The target is a eukaryotic acylphosphatase.

Target sequence: METHTYHIRGKVQNVMFRQTLIRAALNRGLRGGATNEKPDKHLVSLTLSGQKNKIDEIINFLKSGQSLNSWHAQAQSVNELPNVIPIEQHQVTTDNVDQFHWNPSVQFYLN

Starting nanobody, numbered sequentially along the chain like the target: DVQLVESGGGLVQPGGSLRLSCAASESLSSISAVAWYRQGPGEQRELVAVIFRRGTTKYADSVKGRFTISRDNAKNMVYLLMSNLRPEDTAVYYCNRFGGVPWGQGTQVTVSS

In silico complex, binder last:
């Protein structure tokens, strides 16, 4: 079991980026949290906790530059932080993601 | 991963009811959300209902009050109970992970007198 925090830059706000990542984490048996970092509209922090190979699936997808969803959510850079942001400090988490509104026509490419 | 297979479609008269079934090949607990979609003749596929792992449900406005999505974790089944059916509910219905592609073959529901 490992816990890592990353800064992700790109088209990451207002495109269901946090929700897409956290739902993908749930599908992999991970815990996680993601936060839009104000005032930077292009920065999200992400904490993932669980099996390394499952964390790497998500991180490698992000590093590939592929769109995460049909709203064109996309990472341009991923940088691991030296310190972990605890999951409970994040805005969207594996515990609360179902409470967020979903666009009914969205398709998830990272699922 | 988990495969989802639809069944239960058929021909029904307006005002009738029908229950669609969605069978999962593995545990539903590994799927964060399951959705029913439909595609009518000449129409784009649309979301009908979604059920999240923790039980929250959401519905398209066109089916609120008439359709109920539910899950049975012991049987690895998701259901769509359709009541007070109308001709405009005629469509192929698909069960899939919420937001997922590709889709299966679907199950045909036809509402006609």
């Amino acid at each position: 079991m490992e816990t890592h925090t990353y800064h992700i830059r790109g088209k990451v706000q207002n495109v269901m980026f946090r929700q897409t990542l956290i739902r993908a984490a749930l599908n992999r048996g991970l815990r996680g949290g993601a936060t839009n970092e104000k005032p930077d509209k292009h920065l999200v922090s992400l904490t993932l906790s669980g099996q390394k190979n499952k964390i790497d699936e998500i991180i490698n997808f992000l590093k590939s530059g592929q769109s995460l969803n049909s709203w064109h959510a996309q990472a341009q850079s991923v940088n691991e932080l030296p310190n972990v942001i605890p999951i409970e400090q994040h805005q969207v988490t594996t515990d609360n993601v179902d409470q967020f509104h979903w666009n009914p026509s969205v398709q998830f490419y990272l699922n | 991963d988990v495969q989802l297979v639809e069944s239960g479609g058929g021909l029904v008269q307006p005002g009738g009811s029908l229950r669609l079934s969605c069978a999962a090949s593995e545990s539903l607990s590994s799927i964060s959300a399951v959705a029913w979609y439909r595609q009518g003749p000449g129409e784009q596929r649309e979301l009908v209902a979604v059920i999240f792992r923790r039980g929250t449900t959401k519905y398209a406005d066109s089916v609120k009050g008439r359709f109920t999505i539910s899950r049975d974790n012991a049987k690895n089944m998701v259901y769509l109970l359709m009541s007070n059916l109308r001709p405009e509910d005629t469509a192929v219905y698909y069960c899939n992970r919420f937001g997922g592609v590709p889709w299966g073959q679907g199950t045909q529901v036809t509402v006609s007198s």

All structures were computed, not measured, as was each judgment of whether a mutation strengthened, weakened or preserved binding.

The first round combined A33S in the nanobody's CDR1 with T56I in CDR2, and the predicted affinity trailed that of the parent sequence. A33 had only grazed target R23, and T56 had only grazed target D98. The variant could not be placed reliably on the target, so neither the added hydroxyl nor the larger hydrophobic side chain could be singled out. Both mutations were dropped.

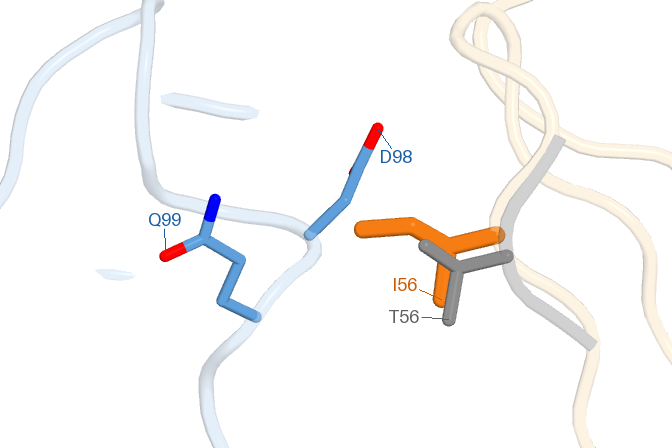
T56I near target D98 and Q99, with the old side chain in gray, the new one in orange and target residues in blue. Only one of the repeated predictions is pictured each time, with dashes for its possible hydrogen bonds; the text follows the consensus of the predictions, so the two can differ.

F98M, in CDR3, was judged a probable gain in affinity. The phenylalanine had packed against target W102 and F108, while methionine kept only the W102 contact. A flexible hydrophobic chain may have fitted beside the tryptophan more easily than a rigid ring, although the contacts alone did not explain the gain. This variant became the parent sequence.

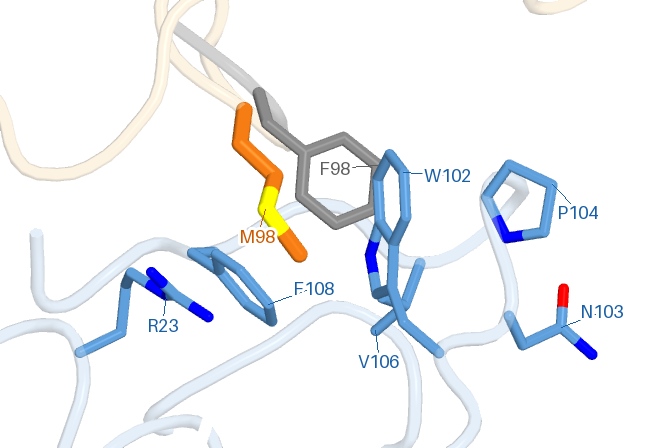
F98M among target residues including R23, W102 and F108.

Pairing M98F with G99A in CDR3 sharply lowered the computed affinity. M98 had rested against target W102, and G99 had formed a backbone-to-backbone hydrogen bond with target F108, but the variant had no dependable binding mode. Because the starting design had accommodated F98, the evidence pointed to G99A. Even a methyl group may have been too much where the two backbones met. The parent sequence was retained.

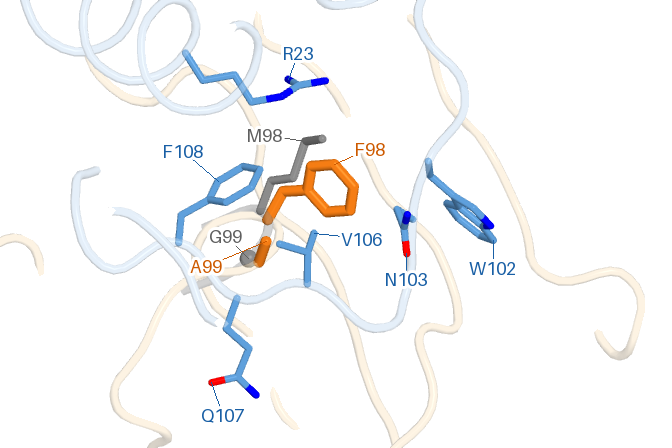
G99A and M98F near target W102, V106, Q107 and F108.

In the model, V50I in CDR2 weakened the interface. Valine had scarcely reached target W102, whereas the longer isoleucine packed against it. Closer contact was therefore no guarantee of improvement, perhaps because the added carbon crowded its surroundings. Valine stayed.

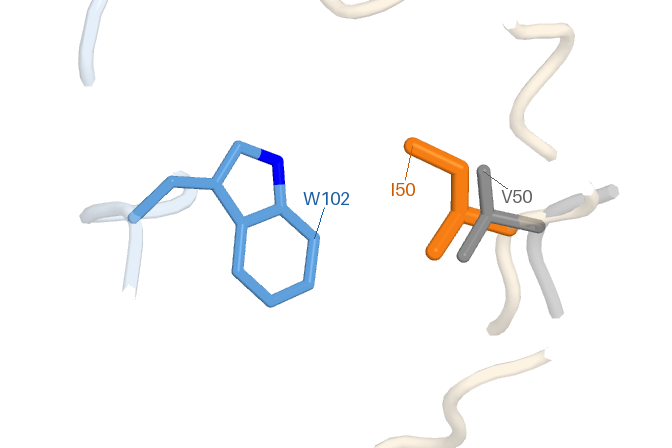
V50I beside target W102.

The affinity predicted for S30R, in CDR1, fell short of that of the parent sequence. Serine and arginine alike only brushed target N27, so the contacts offered no explanation. The long, charged side chain found no new partner, and the mutation was discarded.

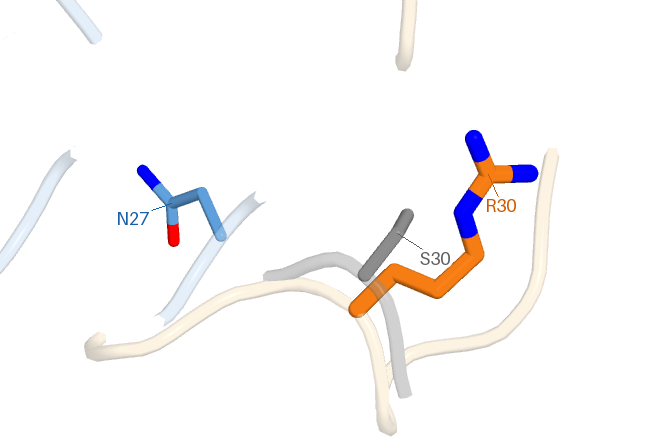
S30R beside target N27.

The next round joined S32T in CDR1 to V101G in CDR3, and the likely result was a large loss of affinity. S32 had packed against target L26 and hydrogen-bonded to N27 through both its side chain and its backbone, while V101 had lain against target Q107. No convincing complex emerged. Threonine's methyl group could have crowded the former site, or glycine could have left a gap at the latter, but the two effects could not be separated. Neither mutation was kept.

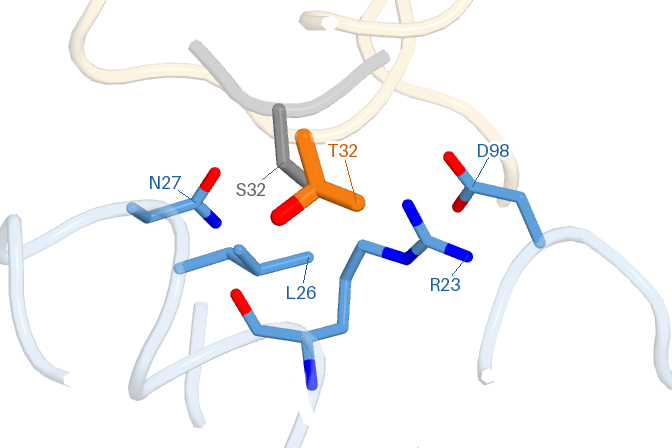
S32T, overlaid on the earlier design's pose, near target R23, L26 and N27.

On its own, S32N greatly reduced the predicted affinity. Serine's contacts with target L26 and N27 gave way to an uncertain binding mode. Asparagine can also form hydrogen bonds, so polarity was evidently not enough; the site probably needed a small side chain holding its hydroxyl close to the backbone. S32 remained.

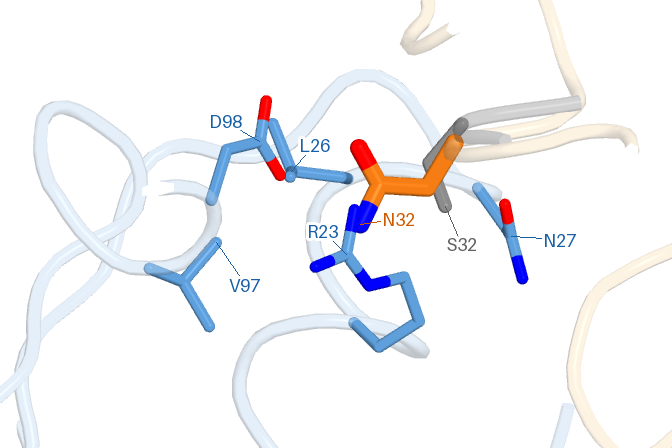
S32N, overlaid on the earlier design's pose, near target R23, L26 and N27.

According to the model, A35V in CDR1 strengthened the interface. Alanine had made no lasting contact with the target, but valine reached W102, plausibly filling a hydrophobic gap beside the ring. Elsewhere, nanobody Y37 gained a hydrogen bond to the backbone of target P104. Nanobody M98 now packed against target F108 and used its backbone to hydrogen-bond with N111. The mutation joined F98M in the parent sequence.

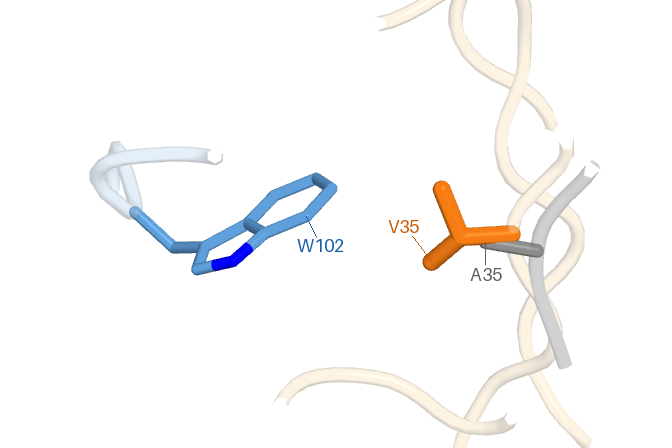
A35V beside target W102.

With S30G in CDR1, the predicted affinity about equaled that of the parent sequence. Glycine, like serine, made only glancing contact with target N27, which suggested that the hydroxyl contributed little. The parent sequence was left unchanged.

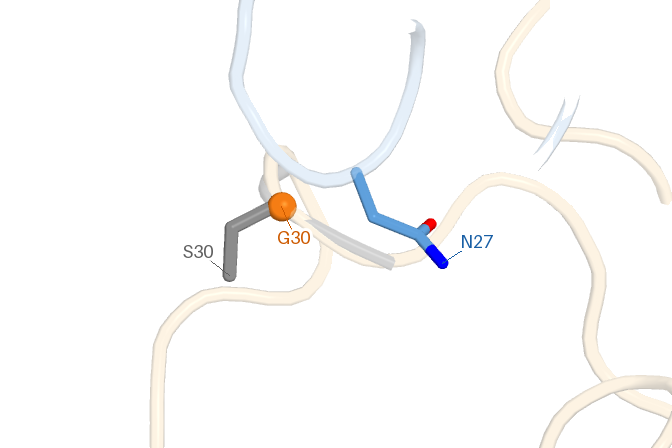
S30G beside target N27.

V35L, also in CDR1, brought a probable steep loss of affinity. Valine had packed against target W102, yet the larger leucine hardly met it. Nanobody F52 gained contact with W102, while M98 lost its backbone hydrogen bond to target N111. Taken together, the variants suggested a space too large for alanine to fill and the wrong shape for leucine. Valine was retained.

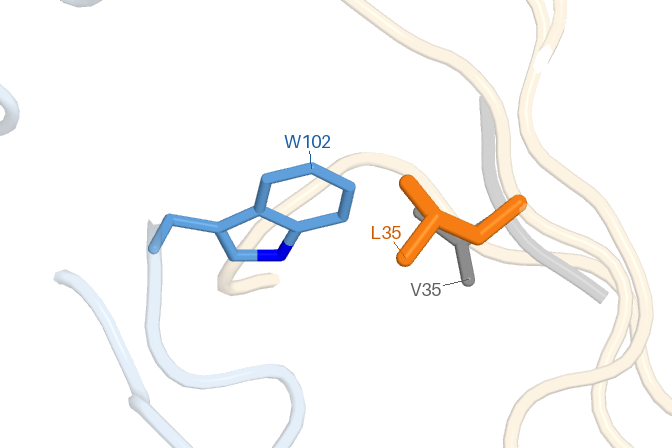
V35L beside target W102.

M98V in CDR3 cut the computed affinity severely. By this stage methionine packed against target R23, W102 and F108, in addition to its backbone hydrogen bond with N111. With valine, no reliable complex was found. Phenylalanine and methionine had both given defined complexes, so a short, branched side chain probably lacked the necessary reach. M98 stayed.

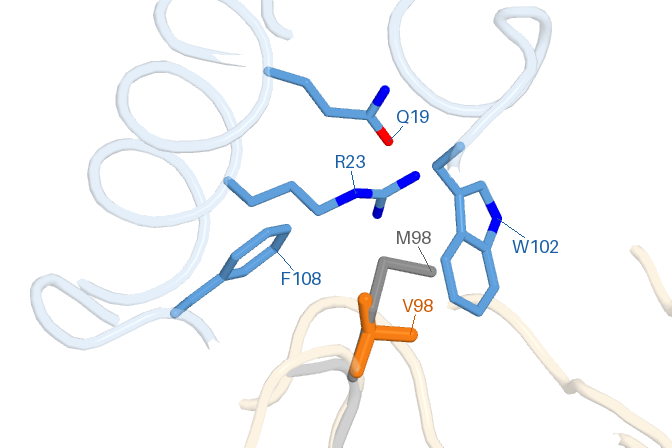
M98V near target Q19, R23, W102 and F108.

The model indicated that F52M in CDR2 weakened the interface considerably. Phenylalanine had packed against target R23 and D98, whereas methionine retained only D98, and nanobody M98 lost its backbone hydrogen bond to target N111. An aromatic face is a good partner for arginine, which may explain why the exchange that helped at position 98 was costly here. The mutation was rejected.

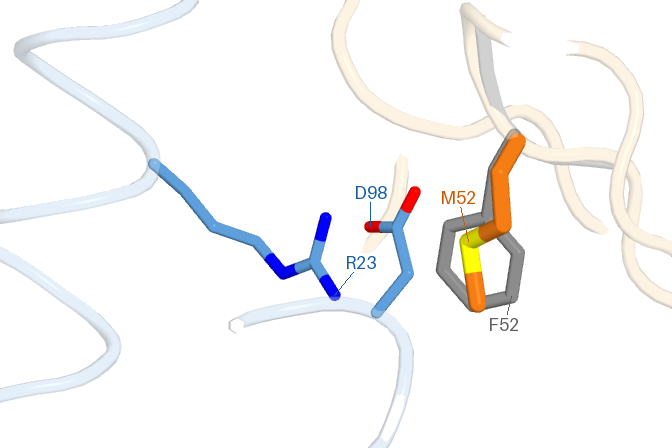
F52M near target R23 and D98.

For I31V in CDR1 together with V50G in CDR2, the expected affinity lay far below that of the parent sequence. I31 had been at the fringe of target N27, while V50 by now packed against target W102. The variant could not be positioned with confidence. Removing the valine side chain may have opened a cavity beside the tryptophan, but a contribution from I31V could not be excluded. Both mutations were set aside.

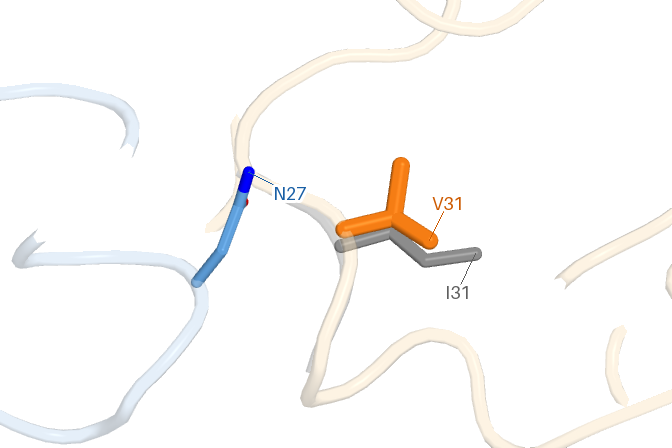
I31V beside target N27.

The following round combined S30G in CDR1 with R53S in CDR2, for a probable gain in affinity. Position 30 still only brushed target N27. R53 had hydrogen-bonded to the backbone of target L26, whereas serine made no persistent contact. Nanobody S32 gained a hydrogen bond to target R23, while Y37 lost its bond to the target P104 backbone and M98 lost contact with R23.

Since S30G alone had made little difference, the gain probably came from R53S or from the combination. Removing a bulky positive side chain may have let the nanobody settle better against the helix bearing target R23. Both mutations entered the parent sequence.

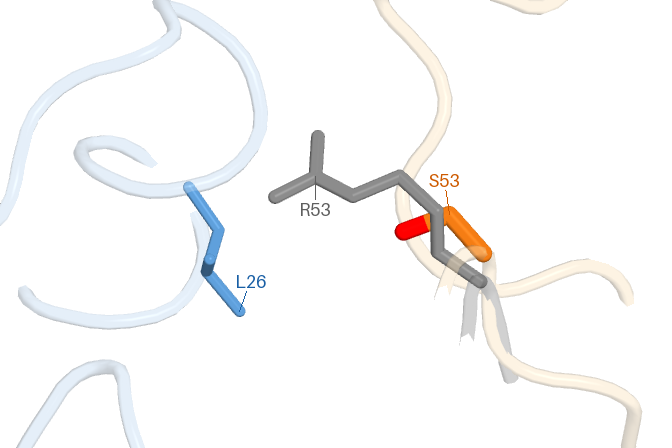
R53S beside target L26.

R54S in CDR2, with G99S in CDR3, lowered the predicted affinity drastically. R54 had formed a salt bridge with target D98, packed against D95 and hydrogen-bonded to the backbone of T94. G99 had supplied the backbone bond to target F108. No trustworthy complex remained. Losing the charge that complemented an acidic patch and adding a side chain at position 99 were both plausible causes, and neither mutation was carried forward.

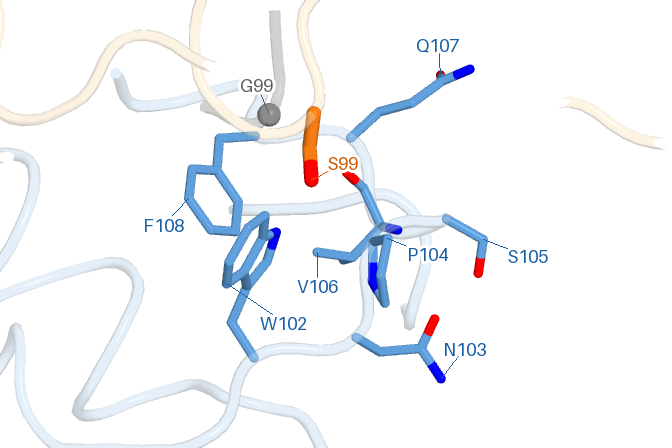
G99S, overlaid on the earlier design's pose, near target residues W102 through F108.

Modeling showed I31P in CDR1 weakening the interface greatly. Like isoleucine, proline merely grazed target N27. Nanobody Y37 regained its bond to the target P104 backbone, and M98 its contact with R23. However, nanobody S32 lost its hydrogen bond to target R23, and R54 its bond to the T94 backbone. Proline's constrained backbone may have distorted the loop that presented S32. Isoleucine was kept.

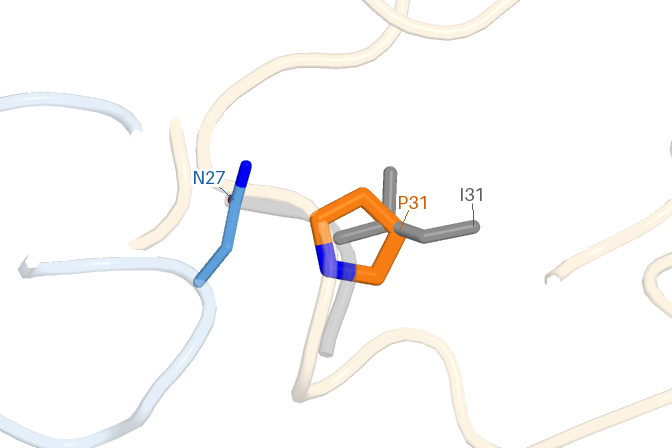
I31P beside target N27.

The affinity computed for G99P, in CDR3, trailed that of the parent sequence by a wide margin. In place of glycine's backbone pairing with target F108, there was no well-defined binding mode. Proline adds bulk, restricts the backbone and lacks an amide hydrogen. Given the results for variants carrying alanine or serine, the position probably depended on glycine's small size or flexibility. G99 remained.

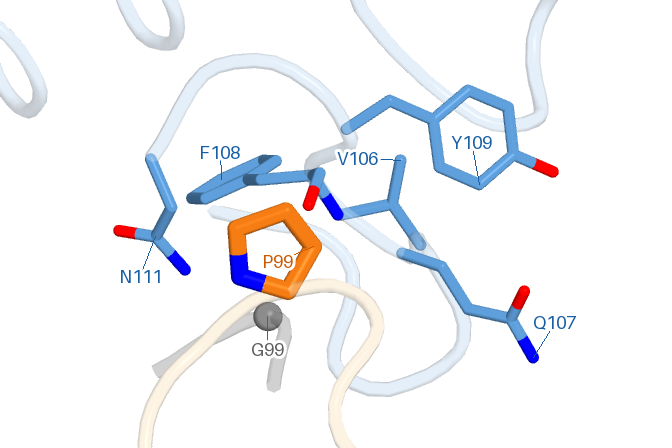
G99P, overlaid on the earlier design's pose, near target Q107, F108, Y109 and N111.

S32G in CDR1, combined with R97A in CDR3, most likely caused a major loss of affinity. S32 had hydrogen-bonded to target R23 and N27 and packed against L26, while R97 had lain against target N111. Both mutations removed interacting side chains, and the variant had no credible placement on the target. Their separate effects were unresolved, and the parent sequence stood.

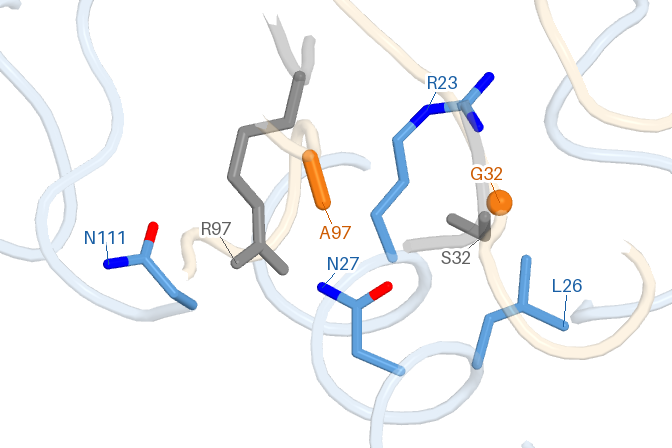
S32G and R97A near target R23, L26, N27 and N111.

The best design carried S30G, A35V, R53S and F98M. It was predicted to bind far better than the starting nanobody, with a confidently modeled interface.

Final sequence: DVQLVESGGGLVQPGGSLRLSCAASESLSGISAVVWYRQGPGEQRELVAVIFSRGTTKYADSVKGRFTISRDNAKNMVYLLMSNLRPEDTAVYYCNRMGGVPWGQGTQVTVSS

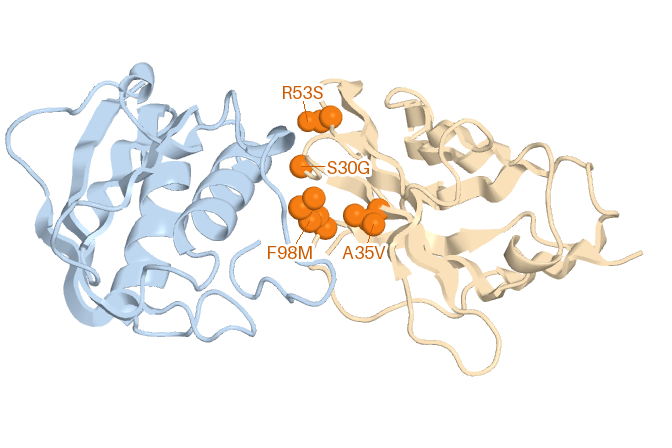
The final complex, with the target in pale blue, the nanobody in pale orange and side chains that differ from the start as orange spheres.

Against this target, the predictions favored closely fitted hydrophobic side chains around W102, supplied by nanobody V35, L47, V50 and M98, with flexible M98 also reaching target F108. At the helix bearing target R23, L26 and N27, they favored a small hydroxyl at nanobody position 32 and an aromatic ring at position 52 against R23. The best design met target D95 and D98 with positively charged R54, and the D98 backbone with K58. Its G99 paired with the backbone of target F108, while R97 and V101 rested against target N111 and Q107, although R54, R97 and V101 were never mutated alone.

The predictions disfavored going larger than valine at nanobody positions 35 and 50, shortening position 98 to valine, and replacing S32, F52 or G99. They also argued against proline at position 31 and arginine at position 30, and probably at 53. Around target W102 in particular, they favored side chains that matched the available space over those that simply added bulk.